# Side-chain swaps in a minibinder against a Gordonia TerD family protein

The target is a TerD family protein from Gordonia: MAIDMTRDRRRKPGAGRDRVTVTVGVDADASLGYDADMSGYALDRDGKVISNQHFVYFNNAVTPDGTVGFSKQDSEQTLTIDLAGMDPQVAQVAVAVTVYDAAVGFGRVPGARITVRRGGEVLADYNLNSGMPNARSVVYGRLARESDTWKFWAEGTEYPDLVATVASFGVTTS

The starting binder is: NEIIEIIDRKIVETARKIVAVIVNANISEERRKDEIFLFLAVLLSIAEDMKVPKYKAQLKKIIKEAKKH

Folding the sequences together gives this model.
Amino acid sequence: MAIDMTRDRRRKPGAGRDRVTVTVGVDADASLGYDADMSGYALDRDGKVISNQHFVYFNNAVTPDGTVGFSKQDSEQTLTIDLAGMDPQVAQVAVAVTVYDAAVGFGRVPGARITVRRGGEVLADYNLNSGMPNARSVVYGRLARESDTWKFWAEGTEYPDLVATVASFGVTTS
Amino acid sequence: NEIIEIIDRKIVETARKIVAVIVNANISEERRKDEIFLFLAVLLSIAEDMKVPKYKAQLKKIIKEAKKH
Repeated sequence: MAIDMTRDRRRKPGAGRDRVTVTVGVDADASLGYDADMSGYALDRDGKVISNQHFVYFNNAVTPDGTVGFSKQDSEQTLTIDLAGMDPQVAQVAVAVTVYDAAVGFGRVPGARITVRRGGEVLADYNLNSGMPNARSVVYGRLARESDTWKFWAEGTEYPDLVATVASFGVTTS
Repeated sequence: NEIIEIIDRKIVETARKIVAVIVNANISEERRKDEIFLFLAVLLSIAEDMKVPKYKAQLKKIIKEAKKH
């Protein structure tokens, strides 16, 4: 499902509505414990990172042009995306979550909720915990340029682990 | 030139600290391997852009040694 993130009749250009946030909240329960880590990827039109510095996570919190940022507060992880300042080479911004499950069981991310906001308005708010195998990495969606607009595309692409996810976007250590 | 040297030196210093944090963190080995992989991917791109040869070489050495984890 596509959501137009930059083209909305209810919004005026320059009104501060070129900022998108994607927030993953996971209810922590140490007795059921799993860790969920969000990552974001600034991609060219072929779906590959511009460079190995064009993805964000805990230890690399901002892309080189400053337009995609990662932050974490308590049980919430947030990707902040400045569409107005985005480097023209960036055609997509993908969002993934990787789970390191110690206790939760299989194929689920219980209590996981993803909220997409533009400006302050919630554009999508959904729970992606069904049908997902344990200890996997999932691409939940991406913003993509389409002509003169950005649209959000929900996904559910599963990978066996984080390394496979980042490799699908062209990230390498060699 | 002086600013470039300071930047490259700080990159190397910071990279060492973050690798040490990952290596010594109280996390599972599966998670540690993923964190090292991601950070080394970032460092590789940084190393290719570095201007001061001695700091570029130092960063590449950090990458090579950290891959053993």

All structures, and all gains, losses and neutral effects described here, are computed rather than measured.

## D to P at position 34

Binder residue D34, in helix 2, has no assignable contacts because the starting design has no reliable pose. Following the swap to P, this binder is predicted to bind more weakly. Its placement remains uncertain, and proline may disturb the helix. The start remains the reference, the design that each variant builds on and is compared with.

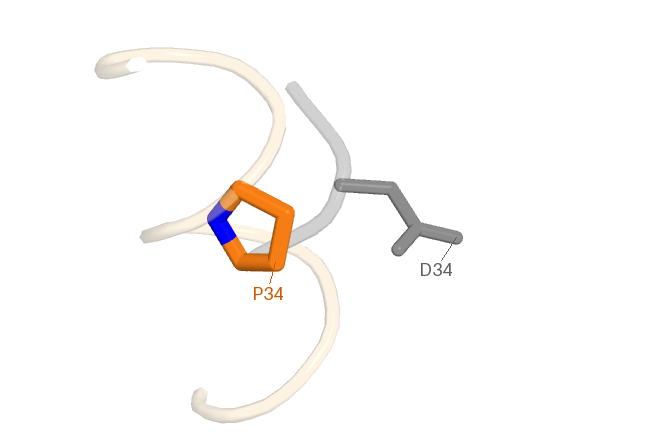
D to P at position 34, with the old binder overlaid on the new pose (old side chain gray, new orange; no target residue, otherwise blue, is near enough to draw). These views use one predicted model apiece and draw its polar contacts as dashes; the text goes by what most predictions agree on, which may be fewer bonds.

## V to Q at position 21

V21, in binder helix 1, likewise has no assignable contacts. With Q installed, the binder is expected to prove far superior, and it becomes the reference. The complex now has a defined pose, yet Q21 makes no lasting target contact, so its contacts do not explain the gain.

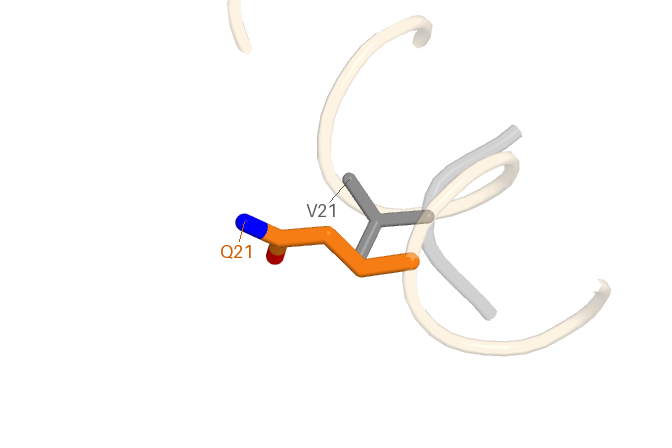
V to Q at position 21, with no target residue near enough to draw.

## E to Q at position 30, L to W at position 38

In binder helix 2, E30 forms a salt bridge with target R136, while L38 sits against target F55, Y57, L162 and V166. What these swaps do is sharply reduce predicted binding. No reliable pose remains. Tryptophan may overfill the hydrophobic patch, although the lost charge could also matter.

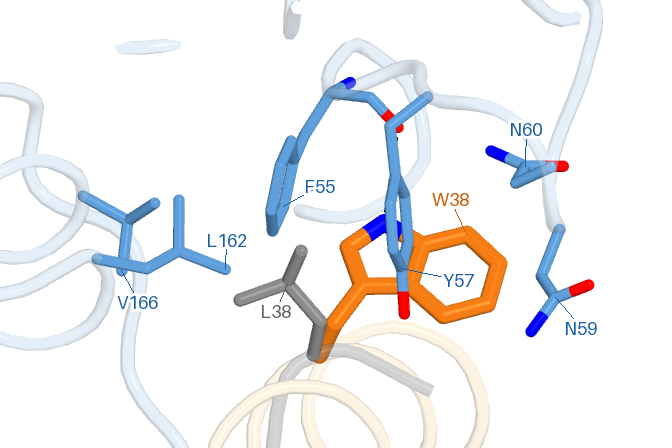
L to W at position 38, with target F55, Y57, L162 and V166.

## S to I at position 45

Binder S45 lies against target N52 and Q53, hydrogen bonding to Q53 through both backbone and side chain. Following the swap to I, modelled binding is much weaker. The binder cannot be placed with confidence, plausibly because a larger, nonpolar group replaces the hydroxyl at a polar site.

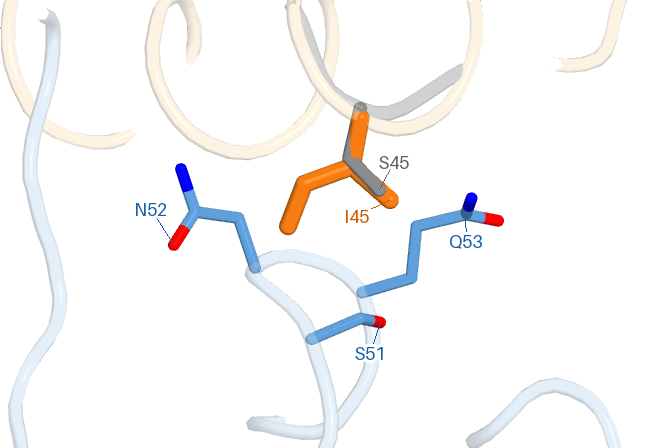
S to I at position 45, overlaid on the reference pose, with target S51, N52 and Q53.

## D to I at position 34, F to S at position 39

Binder D34 hydrogen bonds to target Y100 and touches Y100 and L162. Binder F39 rests on target N59, and its backbone bonds to target Y57. With I and S installed, the binder is predicted to be far inferior. Its pose becomes uncertain, and neither swap can be singled out.

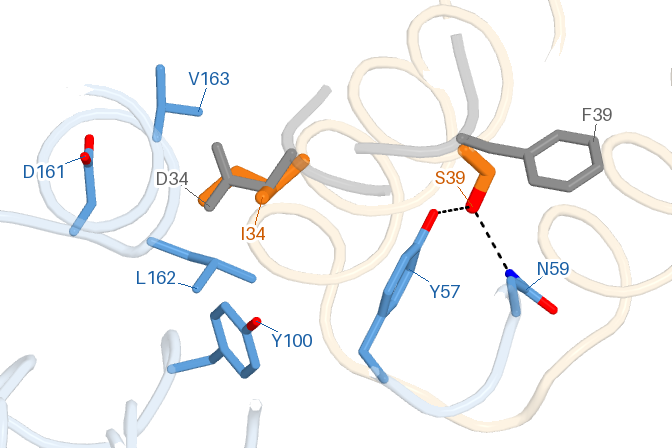
D to I at position 34 and F to S at position 39, with target Y57, N59, Y100 and L162.

## D to S at position 34, A to Y at position 41

Binder D34 meets target Y100 and L162, while binder A41 touches target N52 and bonds to it through the backbone. These swaps greatly reduce computed binding. No dependable pose emerges. Tyrosine may not fit where alanine sits, but its effect is not isolated.

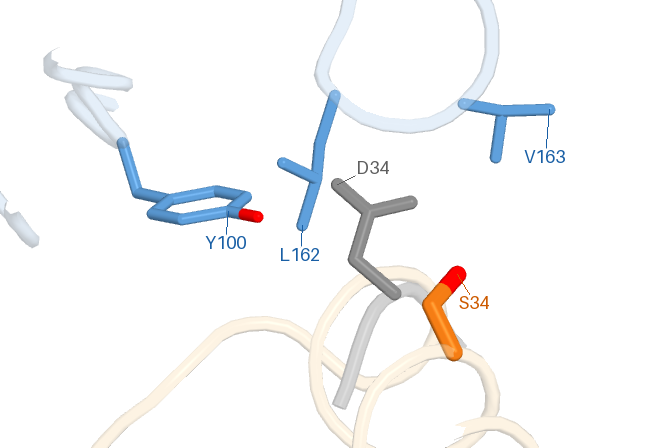
D to S at position 34, overlaid on the reference pose, with target Y100, L162 and V163.

## R to Y at position 31

Binder R31 forms salt bridges with target D35 and D37 and leans on target Y100. Following the swap to Y, this binder is expected to bind far more weakly. It loses its defined pose, probably because a neutral ring cannot pair with the acidic patch.

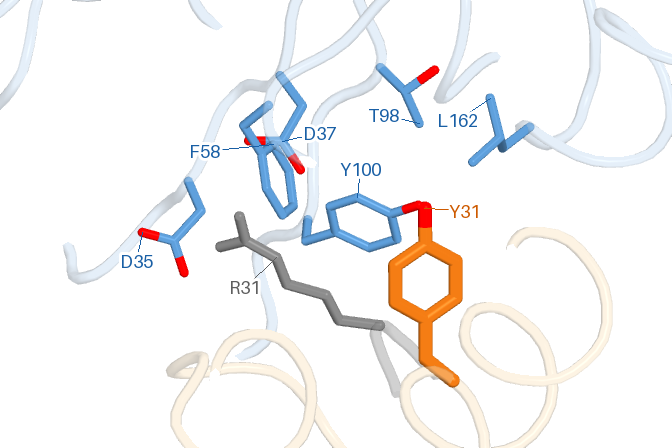
R to Y at position 31, overlaid on the reference pose, with target D35, D37 and Y100.

## A to S at position 41

Binder A41, which lies against target N52, is now changed alone. With S installed, the binder is modelled as inferior. The backbone hydrogen bond survives but the packing against N52 does not, suggesting that a plain methyl group fits better.

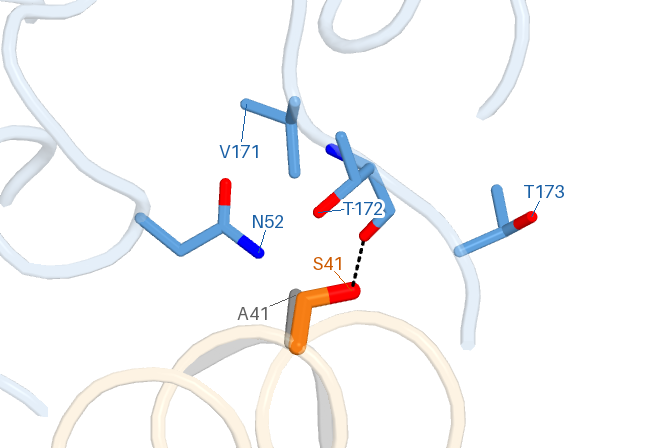
A to S at position 41, with target N52, V171, T172 and T173.

## L to V at position 40

L40, in binder helix 2, has no persistent target contact. What the swap to V does is boost predicted binding, and this variant becomes the reference. V40 meets target T173, although binder A41 stops packing against target N52. The shorter side chain may let this part of the helix settle nearer T173.

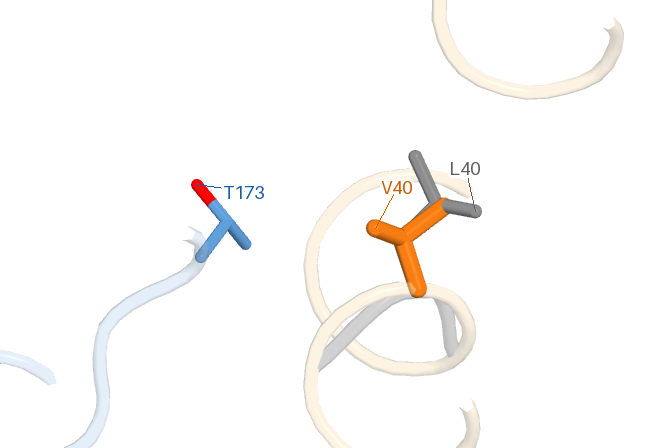
L to V at position 40, with target T173.

## S to H at position 45

Binder S45 still touches target N52 and Q53 and hydrogen bonds to Q53. Following the swap to H, computed binding is far weaker. Histidine touches target S51 and Q53 without that bond, and binder D49 also loses its bond to Q53. As with isoleucine, the site seems to prefer serine's small size and hydroxyl.

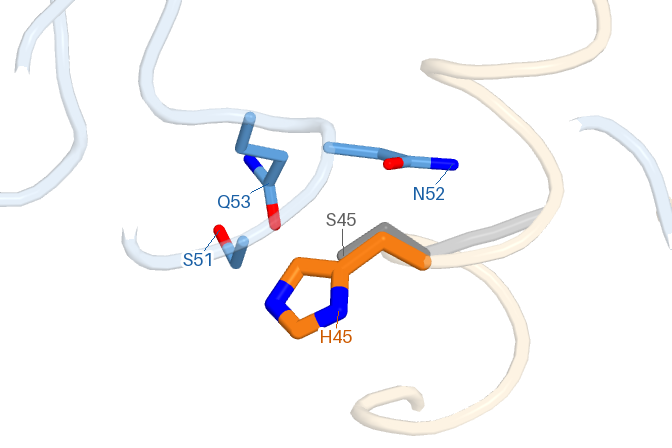
S to H at position 45, with target S51, N52 and Q53.

## D to T at position 34

Binder D34 bonds to target Y100 and contacts target L162. With T installed, the binder is predicted to be superior, and the swap is kept. T34 trades those contacts for target V163, which its methyl group may suit. Binder E35 also no longer sits near the like-charged target D37, possibly offsetting the contacts that binder F37 and V40 lose with target V166 and T173, respectively.

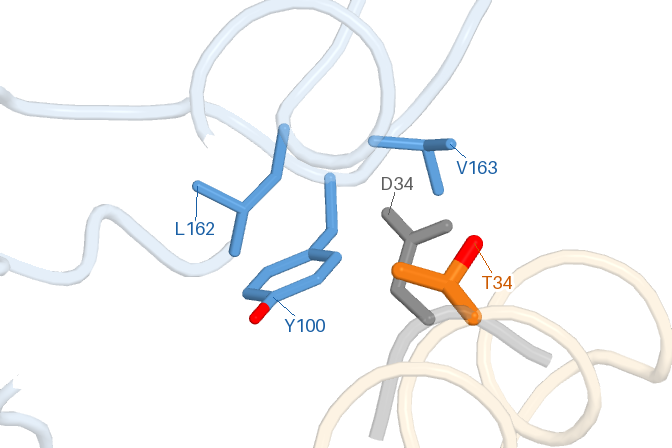
D to T at position 34, with target Y100, L162 and V163.

## A to M at position 15, L to A at position 44

A15, in binder helix 1, grazes target M5, and L44, in helix 2, rests on target T173. Together these swaps cut modelled binding steeply. M15 finds no stable partner and A44 only brushes T173. Although some contacts form elsewhere, binder I18 and F39 leave target N59, F39 loses its bond to target Y57, and binder E30 approaches the like-charged target D161. Either swap could be responsible.

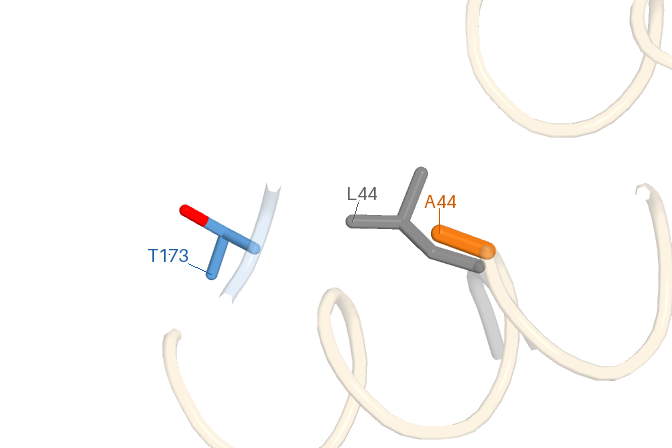
L to A at position 44, with target T173.

## F to I at position 39, L to E at position 44

Binder F39 contacts target M5 and N59 and bonds through its backbone to Y57, while binder L44 touches target T173. Following both swaps, this binder is expected to bind more strongly, and it becomes the reference.

I39 only skims Y57 and N59, whereas E44 keeps T173 and hydrogen bonds to the backbone and side chain of target S174. The pose shifts, giving binder D8 a salt bridge with target R7 and bringing binder T14 onto target M1 and A2. The new polar contacts may explain the gain, but neither swap is tested alone.

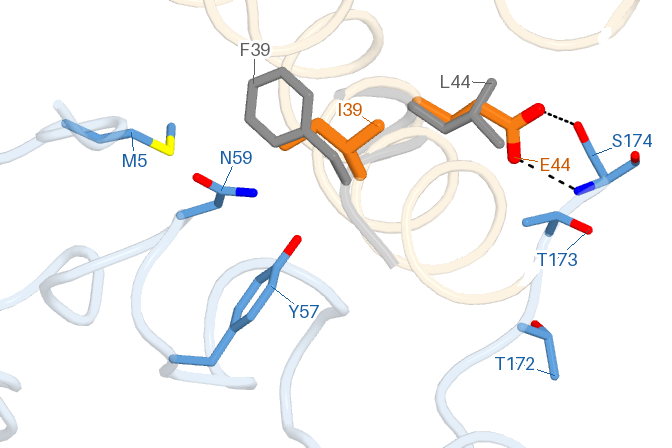
F to I at position 39 and L to E at position 44, with target Y57, N59, T173 and S174.

## L to Y at position 38

Binder L38 occupies the patch formed by target F55, Y57, L162 and V166. With Y installed, the binder is computed to be inferior. Tyrosine loses V166, and binder S28 loses its hydrogen bonds to target D101. A bulky ring may fit poorly here, consistent with the tryptophan variant.

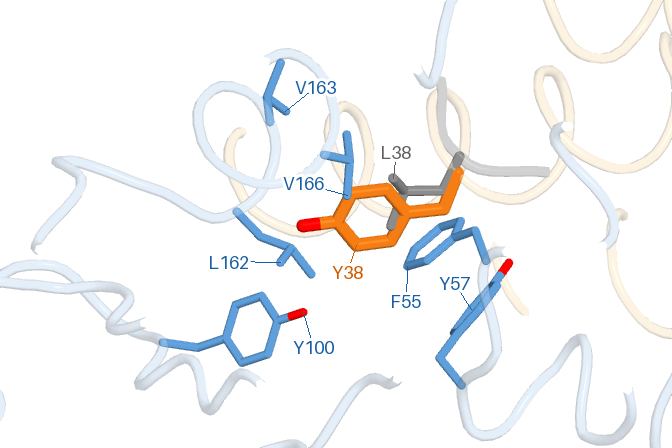
L to Y at position 38, with target F55, Y57, L162 and V166.

## K to A at position 17, K to Q at position 61

K17, in binder helix 1, touches target M1, while K61, in helix 3, has no regular target partner. What these swaps do is leave predicted binding about as it was, so the reference stands. A17 still reaches M1 and Q61 remains unengaged, suggesting that neither charge matters much.

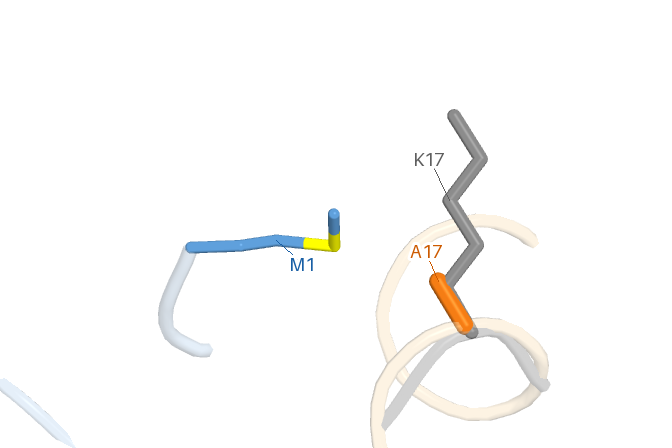
K to A at position 17, with target M1.

## V to I at position 19, L to A at position 38

V19, in binder helix 1, makes no lasting target contact, whereas binder L38 meets target F55, Y57, L162 and V166. Following these swaps, the binder is predicted to bind about as strongly as before, and neither is kept.

I19 stays unengaged, and A38 retains only F55 and Y57. Binder R31 switches its salt bridge from target D37 to D35, and binder T34 gains target Y100, perhaps compensating. The bonds from binder S28 to target D101 vanish here too, so their loss alone is unlikely to explain the tyrosine result.

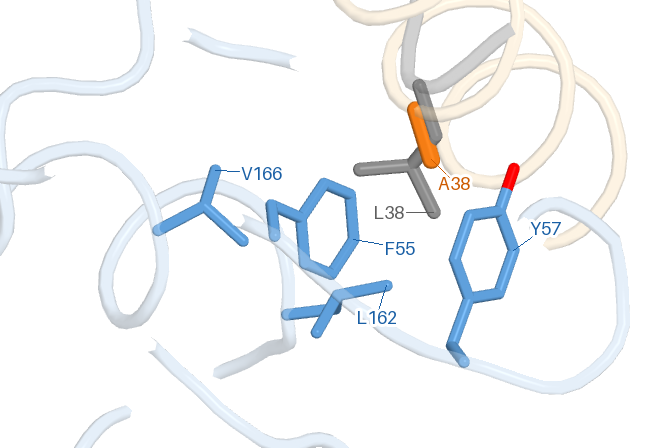
L to A at position 38, with target F55, Y57, L162 and V166.

## F to H at position 37

Binder F37 lies against target V163 and T173. With H installed, the binder is expected to prove far inferior. It has no reliable pose, suggesting that the smaller, more polar ring covers this surface poorly.

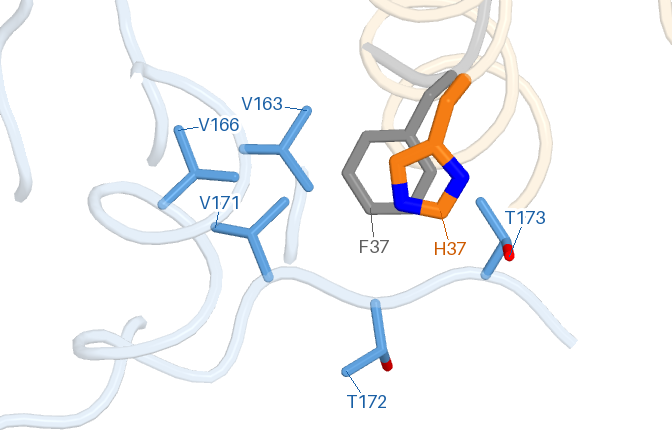
F to H at position 37, overlaid on the reference pose, with target V163, V166 and T173.

## The final design and what the target favors

The best design carries V to Q at position 21, D to T at position 34, F to I at position 39, L to V at position 40 and L to E at position 44. It is predicted to bind far better than the start, with a confidently modelled interface.

Its sequence is: NEIIEIIDRKIVETARKIVAQIVNANISEERRKTEIFLIVAVLESIAEDMKVPKYKAQLKKIIKEAKKH

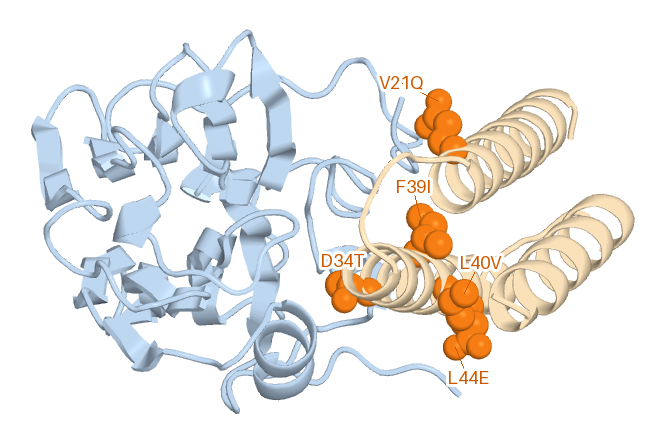
The final complex, with the target pale blue, the binder pale orange and side chains that differ from the start as orange spheres.

The predictions favor an interface carried by binder helix 2, with helix 1 supporting it along the target's N-terminus. Binder position 31 is best positively charged, facing target D35 and D37. Positions 34, 37 and 40 favor threonine, phenylalanine and valine against target L162, V163 and T173. Leucine suits position 38, beside target F55 and Y57, though alanine is tolerated in a paired swap. Positions 41 and 45 favor alanine and serine, respectively, next to target N52 and Q53. Glutamate at 44 reaches target S174 and is favored together with isoleucine at 39, while glutamine at 21 helps without any stable target contact.

The predictions argue against large rings at 38, enlarging 41 or 45, removing the charge at 31, a polar ring at 37 and proline at 34.